Side-chain swaps in a minibinder against an SDR family oxidoreductase

The target is a bacterial SDR family oxidoreductase: MGPFFMIKYAVPLMRNKGAIVNVSSVNAVKPAIFQGIYSATKAALINMTQTMARELAPRGIRVNALLPGLTNTQFASAIISSDEIREFAVSQIPMGRYAEPEEMAGAVLYLVSDAASFTTGASLVCDGGMLV

The starting binder is: RRRRRRERRRRLRRELLDFLEFEFPLDEDAMIIFDRNGRPVLAIRSRSADGGGYDYEFYTPDDVRRRRRRR

All structures and binding outcomes here are computed predictions, and none comes from an experiment.

The first mutant carries Glu28Ala and Phe34Val. Binder Glu28, in a loop, has no lasting contact, while Phe34, in the first strand, rests against target Val112. This mutant is predicted to bind far better than the starting design. Both positions gain backbone hydrogen bonds, Ala28 to target Ser25 and Val34 to target Ala19, so smaller side chains may let the main chain approach more closely. It becomes the parent sequence, on which further swaps are made.

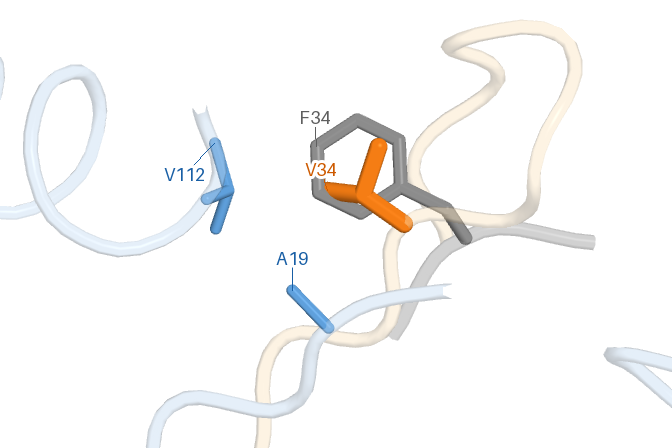
Phe34Val, with the old side chain gray, the new one orange, and target Ala19 and Val112 blue. Dashes in these pictures mark polar contacts in a single prediction; the description keeps to bonds found in a majority of the models.

Next come Ala28His, Met31Ile, Ile32Val and Tyr54Gln. Ala28 bonds to target Ser25, Met31 touches target Met6, Ile20 and Met52, Ile32 meets target Val21 and Val108, and Tyr54 has no stable partner. With these swaps, predicted binding goes down. His28 loses the hydrogen bond and Ile31 keeps only Met6, and either loss could be responsible.

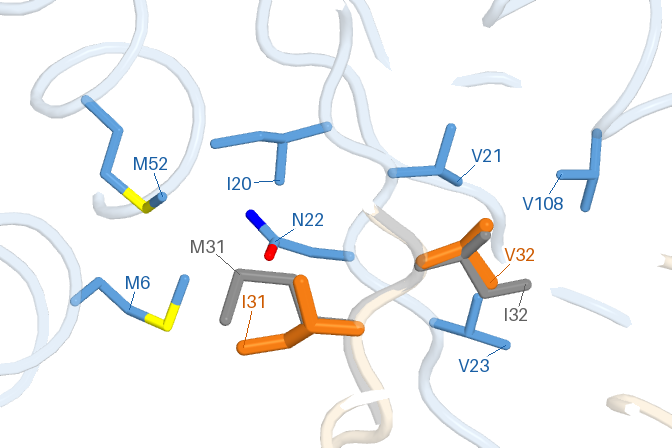
Ile32Val and Met31Ile near target Met6, Ile20, Val21, Met52 and Val108.

Another mutant combines Pro25Gln, Ala28Gln, Ile32Asp and Tyr56Ile. Pro25 and Ala28 lie by target Ser25, Ile32 touches target Val108, and third-strand Tyr56 covers target Phe5, Met6 and Tyr9. The combination is predicted to be highly detrimental. No reliable bound arrangement emerges, perhaps because Asp32 brings a charge to a nonpolar surface.

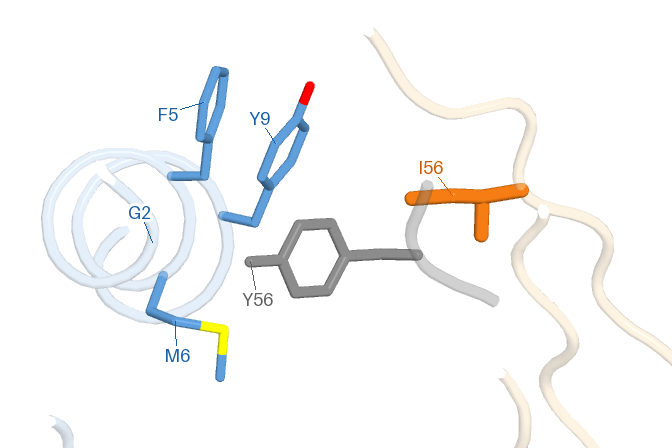
Tyr56Ile overlaid on the parent pose, near target Phe5, Met6 and Tyr9.

Consider Phe24Leu with Asn37Asp. Phe24, in the binder's helix, leans on target Ser25, while loop residue Asn37 has no regular partner. The modelled mutant binds about as well as the parent sequence and is not kept. Neither new residue holds a contact, suggesting that the aromatic ring contributes little here.

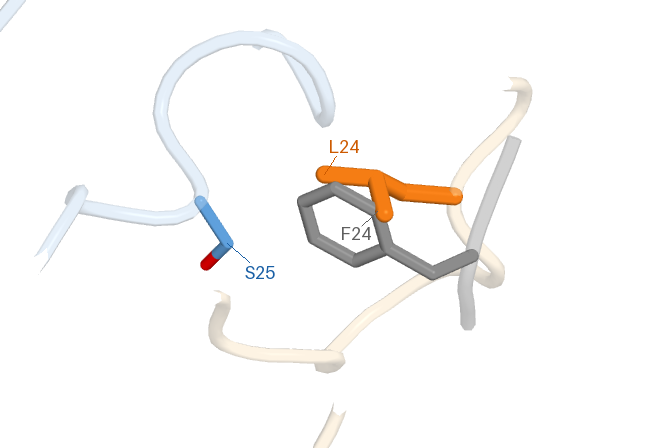
Phe24Leu beside target Ser25.

Arg4Glu and Arg36Glu reverse two charges. Helical Arg4 makes no consistent contact, and loop residue Arg36 grazes target Asn16, Lys17 and Gly18. Binding is expected to stay roughly flat, and the parent sequence stands. Glu36 settles against target Lys17, but the opposite charges bring no evident benefit.

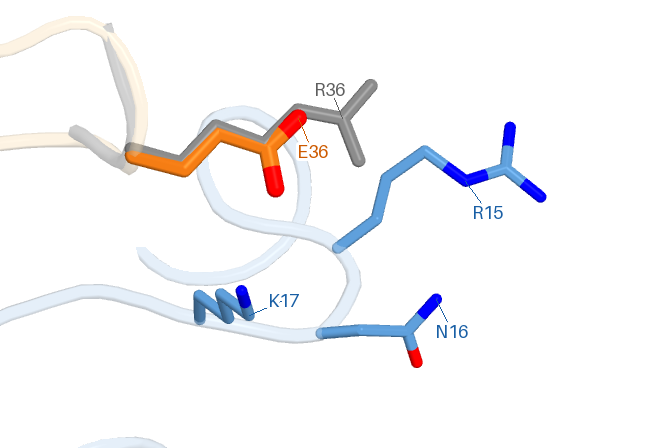
Arg36Glu near target Arg15, Asn16 and Lys17.

Now take Leu20Met, Phe24Leu, Pro25Asp and Arg36Glu together. In the helix, Leu20 touches target Met104 and Ala105, while Phe24 and Pro25 lie by target Ser25. Arg36 skims the target's Lys17 loop. This set is predicted to benefit binding and becomes the parent sequence. Leu24 now nestles among target Pro68, Thr71, Thr73 and Met104, and Asp25 hydrogen-bonds to the backbone of target Gln74 and Phe75. Binder Asp27 also reaches Phe75, and binder Asp29 bonds to target Ser25. Removing the proline may let the end of the helix reseat, although no swap is isolated.

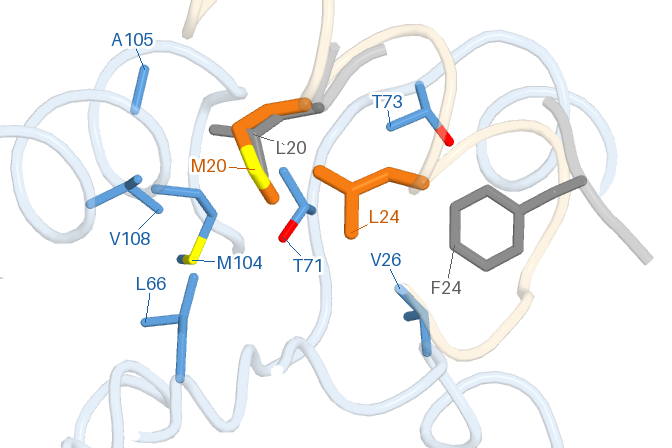
Leu20Met and Phe24Leu near target Thr71, Thr73, Met104 and Ala105.

Asp25Asn removes the charge from the residue bonding to target Gln74 and Phe75. The mutant is computed to be about as good a binder as the parent sequence, so Asp25 stays. Asparagine bonds to the same backbone segment, suggesting that hydrogen bonding matters more here than charge.

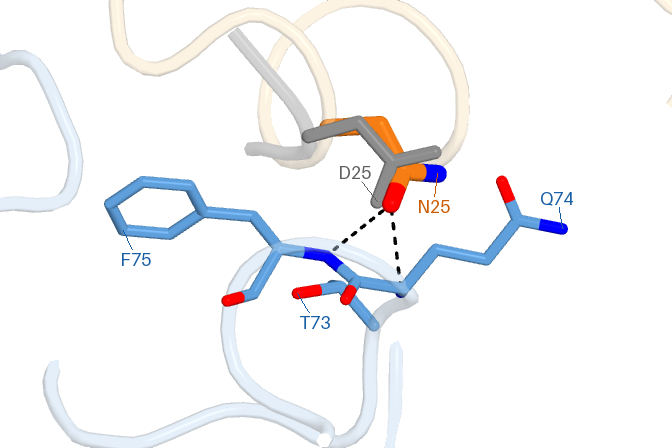
Asp25Asn beside target Thr73, Gln74 and Phe75.

Leu16Met, Glu21Asp, Glu23Lys and Leu24Phe all fall in the helix. Leu16 touches target Val108 and Leu109, Glu21 target Pro101, Glu23 target Val23, and Leu24 the patch around target Pro68. If all four are applied, predicted binding falls sharply. The binder cannot be placed with confidence, so there are no contacts to show which swap is responsible.

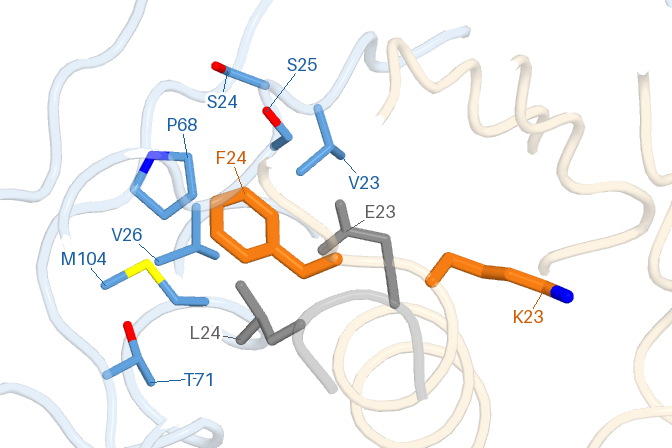
Leu24Phe and Glu23Lys overlaid on the parent pose, near target Val23, Pro68, Thr71 and Met104.

Ile32Tyr and Ile33Tyr enlarge neighbouring strand residues. Ile32 pairs with the backbone of target Val21 and touches target Val108, while Ile33 meets target Ile20. The pair is predicted to be about neutral and is not retained. Tyr32 adds target Val23, and Tyr33 reaches target Met14 and bonds to the backbone of target Lys17. Contacts lost at binder positions 23, 24 and 29 may offset these gains.

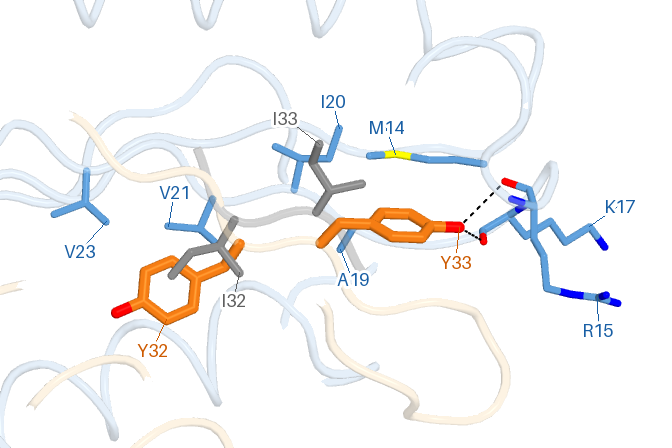
Ile33Tyr and Ile32Tyr near target Met14, Lys17, Ile20, Val21 and Val23.

Glu57Asn alters a third-strand residue with no persistent target contact. In the prediction, this mutant roughly matches the parent sequence, which is unchanged. Asn57 finds no partner either, which probably explains the indifference, although binder Asp29 loses a hydrogen bond to target Ser25.

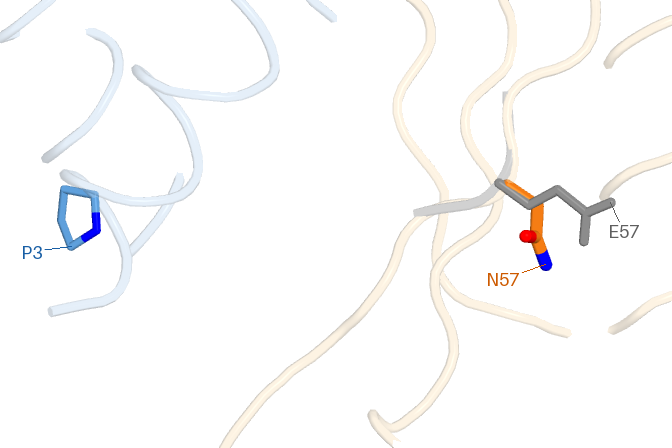
Glu57Asn with target Pro3.

Leu12Lys and Phe58Leu replace a helix residue lying against target Leu109 and a third-strand residue touching target Met6. With both applied, binding is expected to go down. Lys12 still reaches Leu109, and Leu58 shifts to target Leu13. A charge beside a nonpolar patch or the loss of the ring could account for the decline.

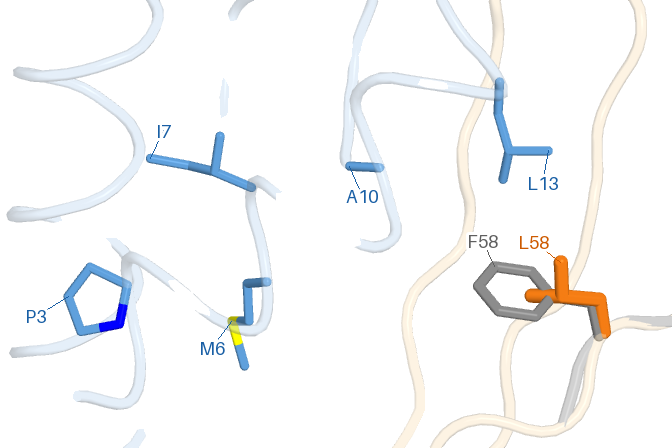
Phe58Leu near target Met6, Ala10 and Leu13.

The next mutant carries Leu24Met, Asp25Phe, Asp27Ala and Ile32Glu. Leu24 occupies the patch around target Pro68, Asp25 and Asp27 hold the target's Gln74 and Phe75 segment, and Ile32 touches target Val108. These swaps are predicted to be severely detrimental, leaving no dependable pose. Phenylalanine has no side-chain hydrogen bonds to offer at position 25, and position 32 again receives an acid, so both are plausible causes.

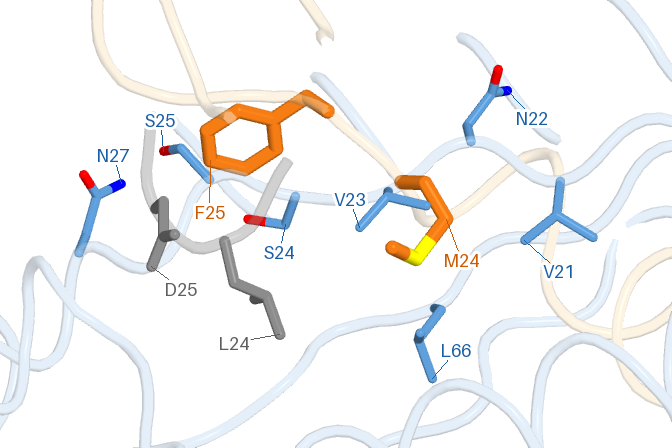
Leu24Met and Asp25Phe overlaid on the parent pose, near target Val23, Ser25 and Leu66.

Ile33Phe changes only the strand residue resting on target Ile20. The mutant is a worse predicted binder than the parent sequence. Yet the ring keeps Ile20 and adds target Ala10, Leu13 and Met14, while binder Glu36 gains a salt bridge to target Arg15. The contacts do not explain this result.

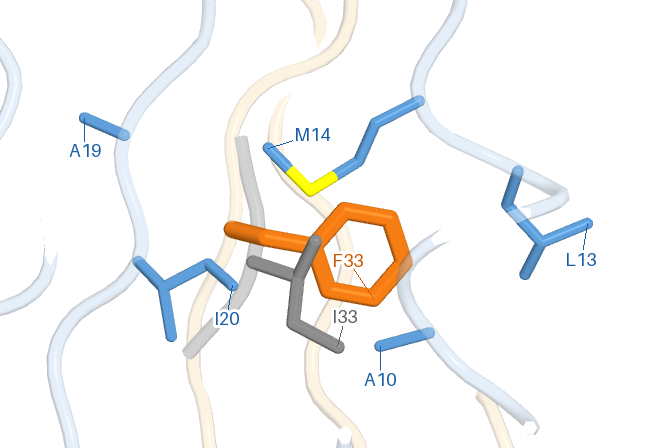
Ile33Phe among target Ala10, Leu13, Met14 and Ile20.

Glu23Ile replaces an acidic helix residue that lies against target Val23. With this swap, predicted binding goes up, and the mutant becomes the parent sequence. Ile23 keeps that contact, and binder Met20 gains target Leu66 and Val108, although Asp25 loses its bond to target Phe75. Isoleucine probably suits the valine because it can be buried without the cost of stripping water from a charge.

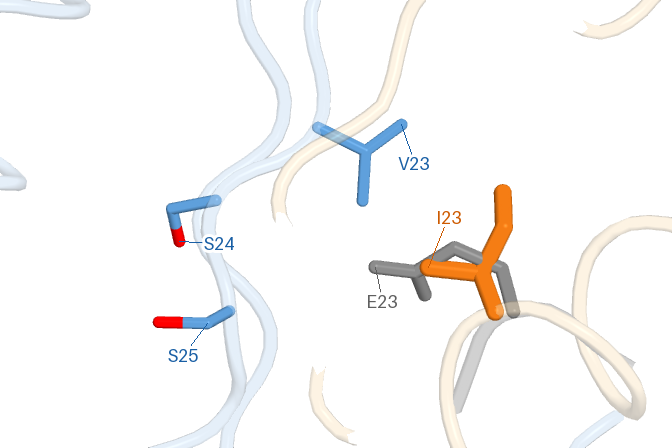
Glu23Ile beside target Val23, Ser24 and Ser25.

Now consider Leu17Pro, Asp25Gly, Ala28Ser and Glu36Pro. Helical Leu17 covers target Pro101, Glu102 and Ala105, Asp25 bonds to target Gln74, Ala28 brushes target Ser25, and Glu36 meets target Lys17. The set is predicted to harm binding. Pro17 retains only Ala105, and Gly25 loses the hydrogen bond. Both losses may contribute, and proline also tends to disrupt helices.

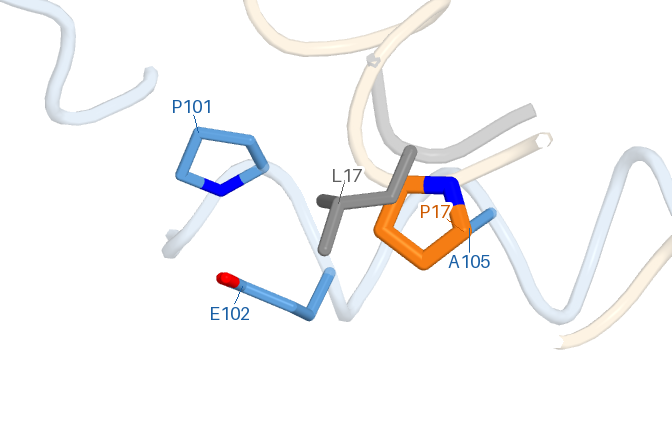
Leu17Pro near target Pro101, Glu102 and Ala105.

Met20Trp and Tyr56Trp introduce two tryptophans. Met20 sits among target Val23, Leu66, Met104, Ala105 and Val108, while Tyr56 touches target Phe5 and Met6. The modelled mutant binds far worse than the parent sequence. Trp20 trades Ala105 and Val108 for target Pro68 and Pro101, Trp56 loses Phe5, and binder residues 23 to 25 each lose contact. The bulk at position 20 may push its neighbours away, though neither swap is tested alone.

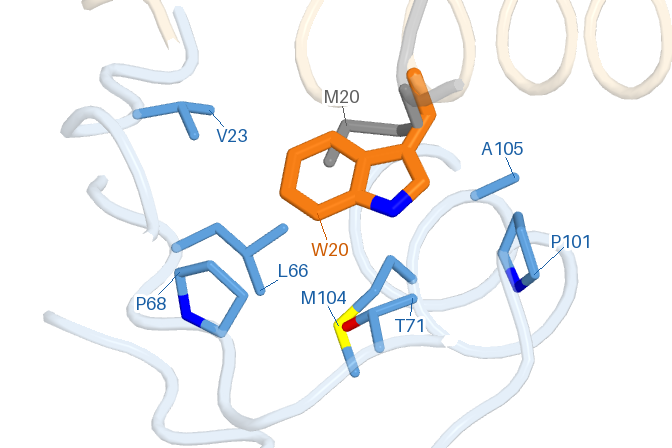
Met20Trp among target Val23, Leu66, Pro68, Pro101 and Met104.

Another mutant combines Leu12Gln, Arg13Met, Asp25Thr and Ala28Gly. Leu12 and Arg13 lie against target Leu109, Asp25 bonds to target Gln74, and Ala28 grazes target Ser25. With these applied, computed binding goes down. Met13 adds target Glu102, Ala105 and Gly106, and Gly28 bonds to Ser25. However, Thr25 loses the Gln74 bond, binder Met20 loses target Val108, and Gln12 sets a polar group beside leucine, which together may outweigh the gains.

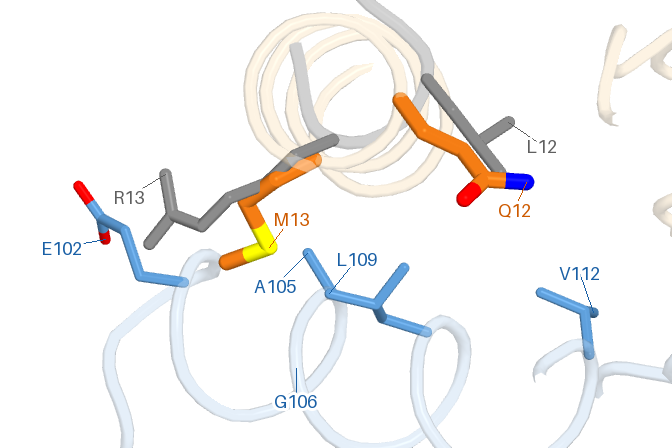
Arg13Met and Leu12Gln near target Glu102, Ala105, Gly106 and Leu109.

The best design is thus the parent sequence obtained with Glu23Ile, which also carries Leu20Met, Phe24Leu, Pro25Asp, Glu28Ala, Phe34Val and Arg36Glu. It is predicted to bind far better than the start, through a confidently modelled interface.

Its sequence is: RRRRRRERRRRLRRELLDFMEFILDLDADAMIIVDENGRPVLAIRSRSADGGGYDYEFYTPDDVRRRRRRR

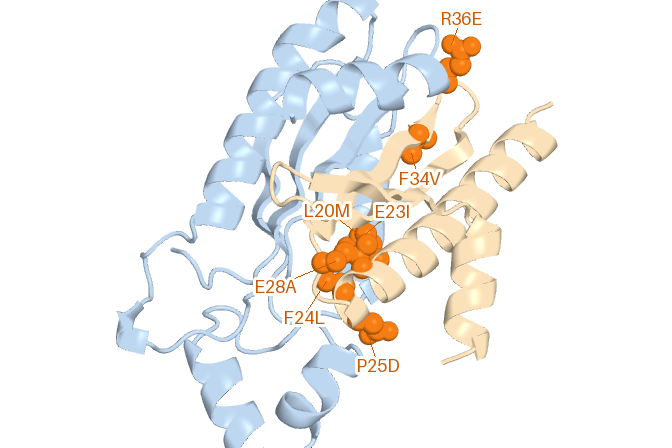
The final complex, with the target pale blue, the binder pale orange, and side chains that differ from the start as orange spheres.

For this target, the predictions favor a nonpolar helix face beside a paired strand. On the helix, leucines 12, 16 and 17 cover the target surface from Pro101 to Leu109, followed by flexible Met20 and aliphatic Ile23 and Leu24. Of these, Ile23 has the most direct support, from a single swap. Position 25 does best with Asp or Asn, which can hydrogen-bond to the backbone at target Gln74.

On the strand, binder residues 30, 32 and 34 pair with the backbone of target Val23, Val21 and Ala19. The predictions favor compact Ala28 and Val34 together, an uncharged, largely hydrophobic residue at 32, and isoleucine over phenylalanine at 33. Binder Met31, Tyr56 and Phe58 supply nonpolar cover for the target's N-terminal helix.

Acids at 32, tryptophan at 20, proline at 17 and polar residues at 12 are best avoided, with the caution that each appears only alongside other swaps. Extra contacts alone do not ensure better predicted binding, especially when they come at the expense of existing ones.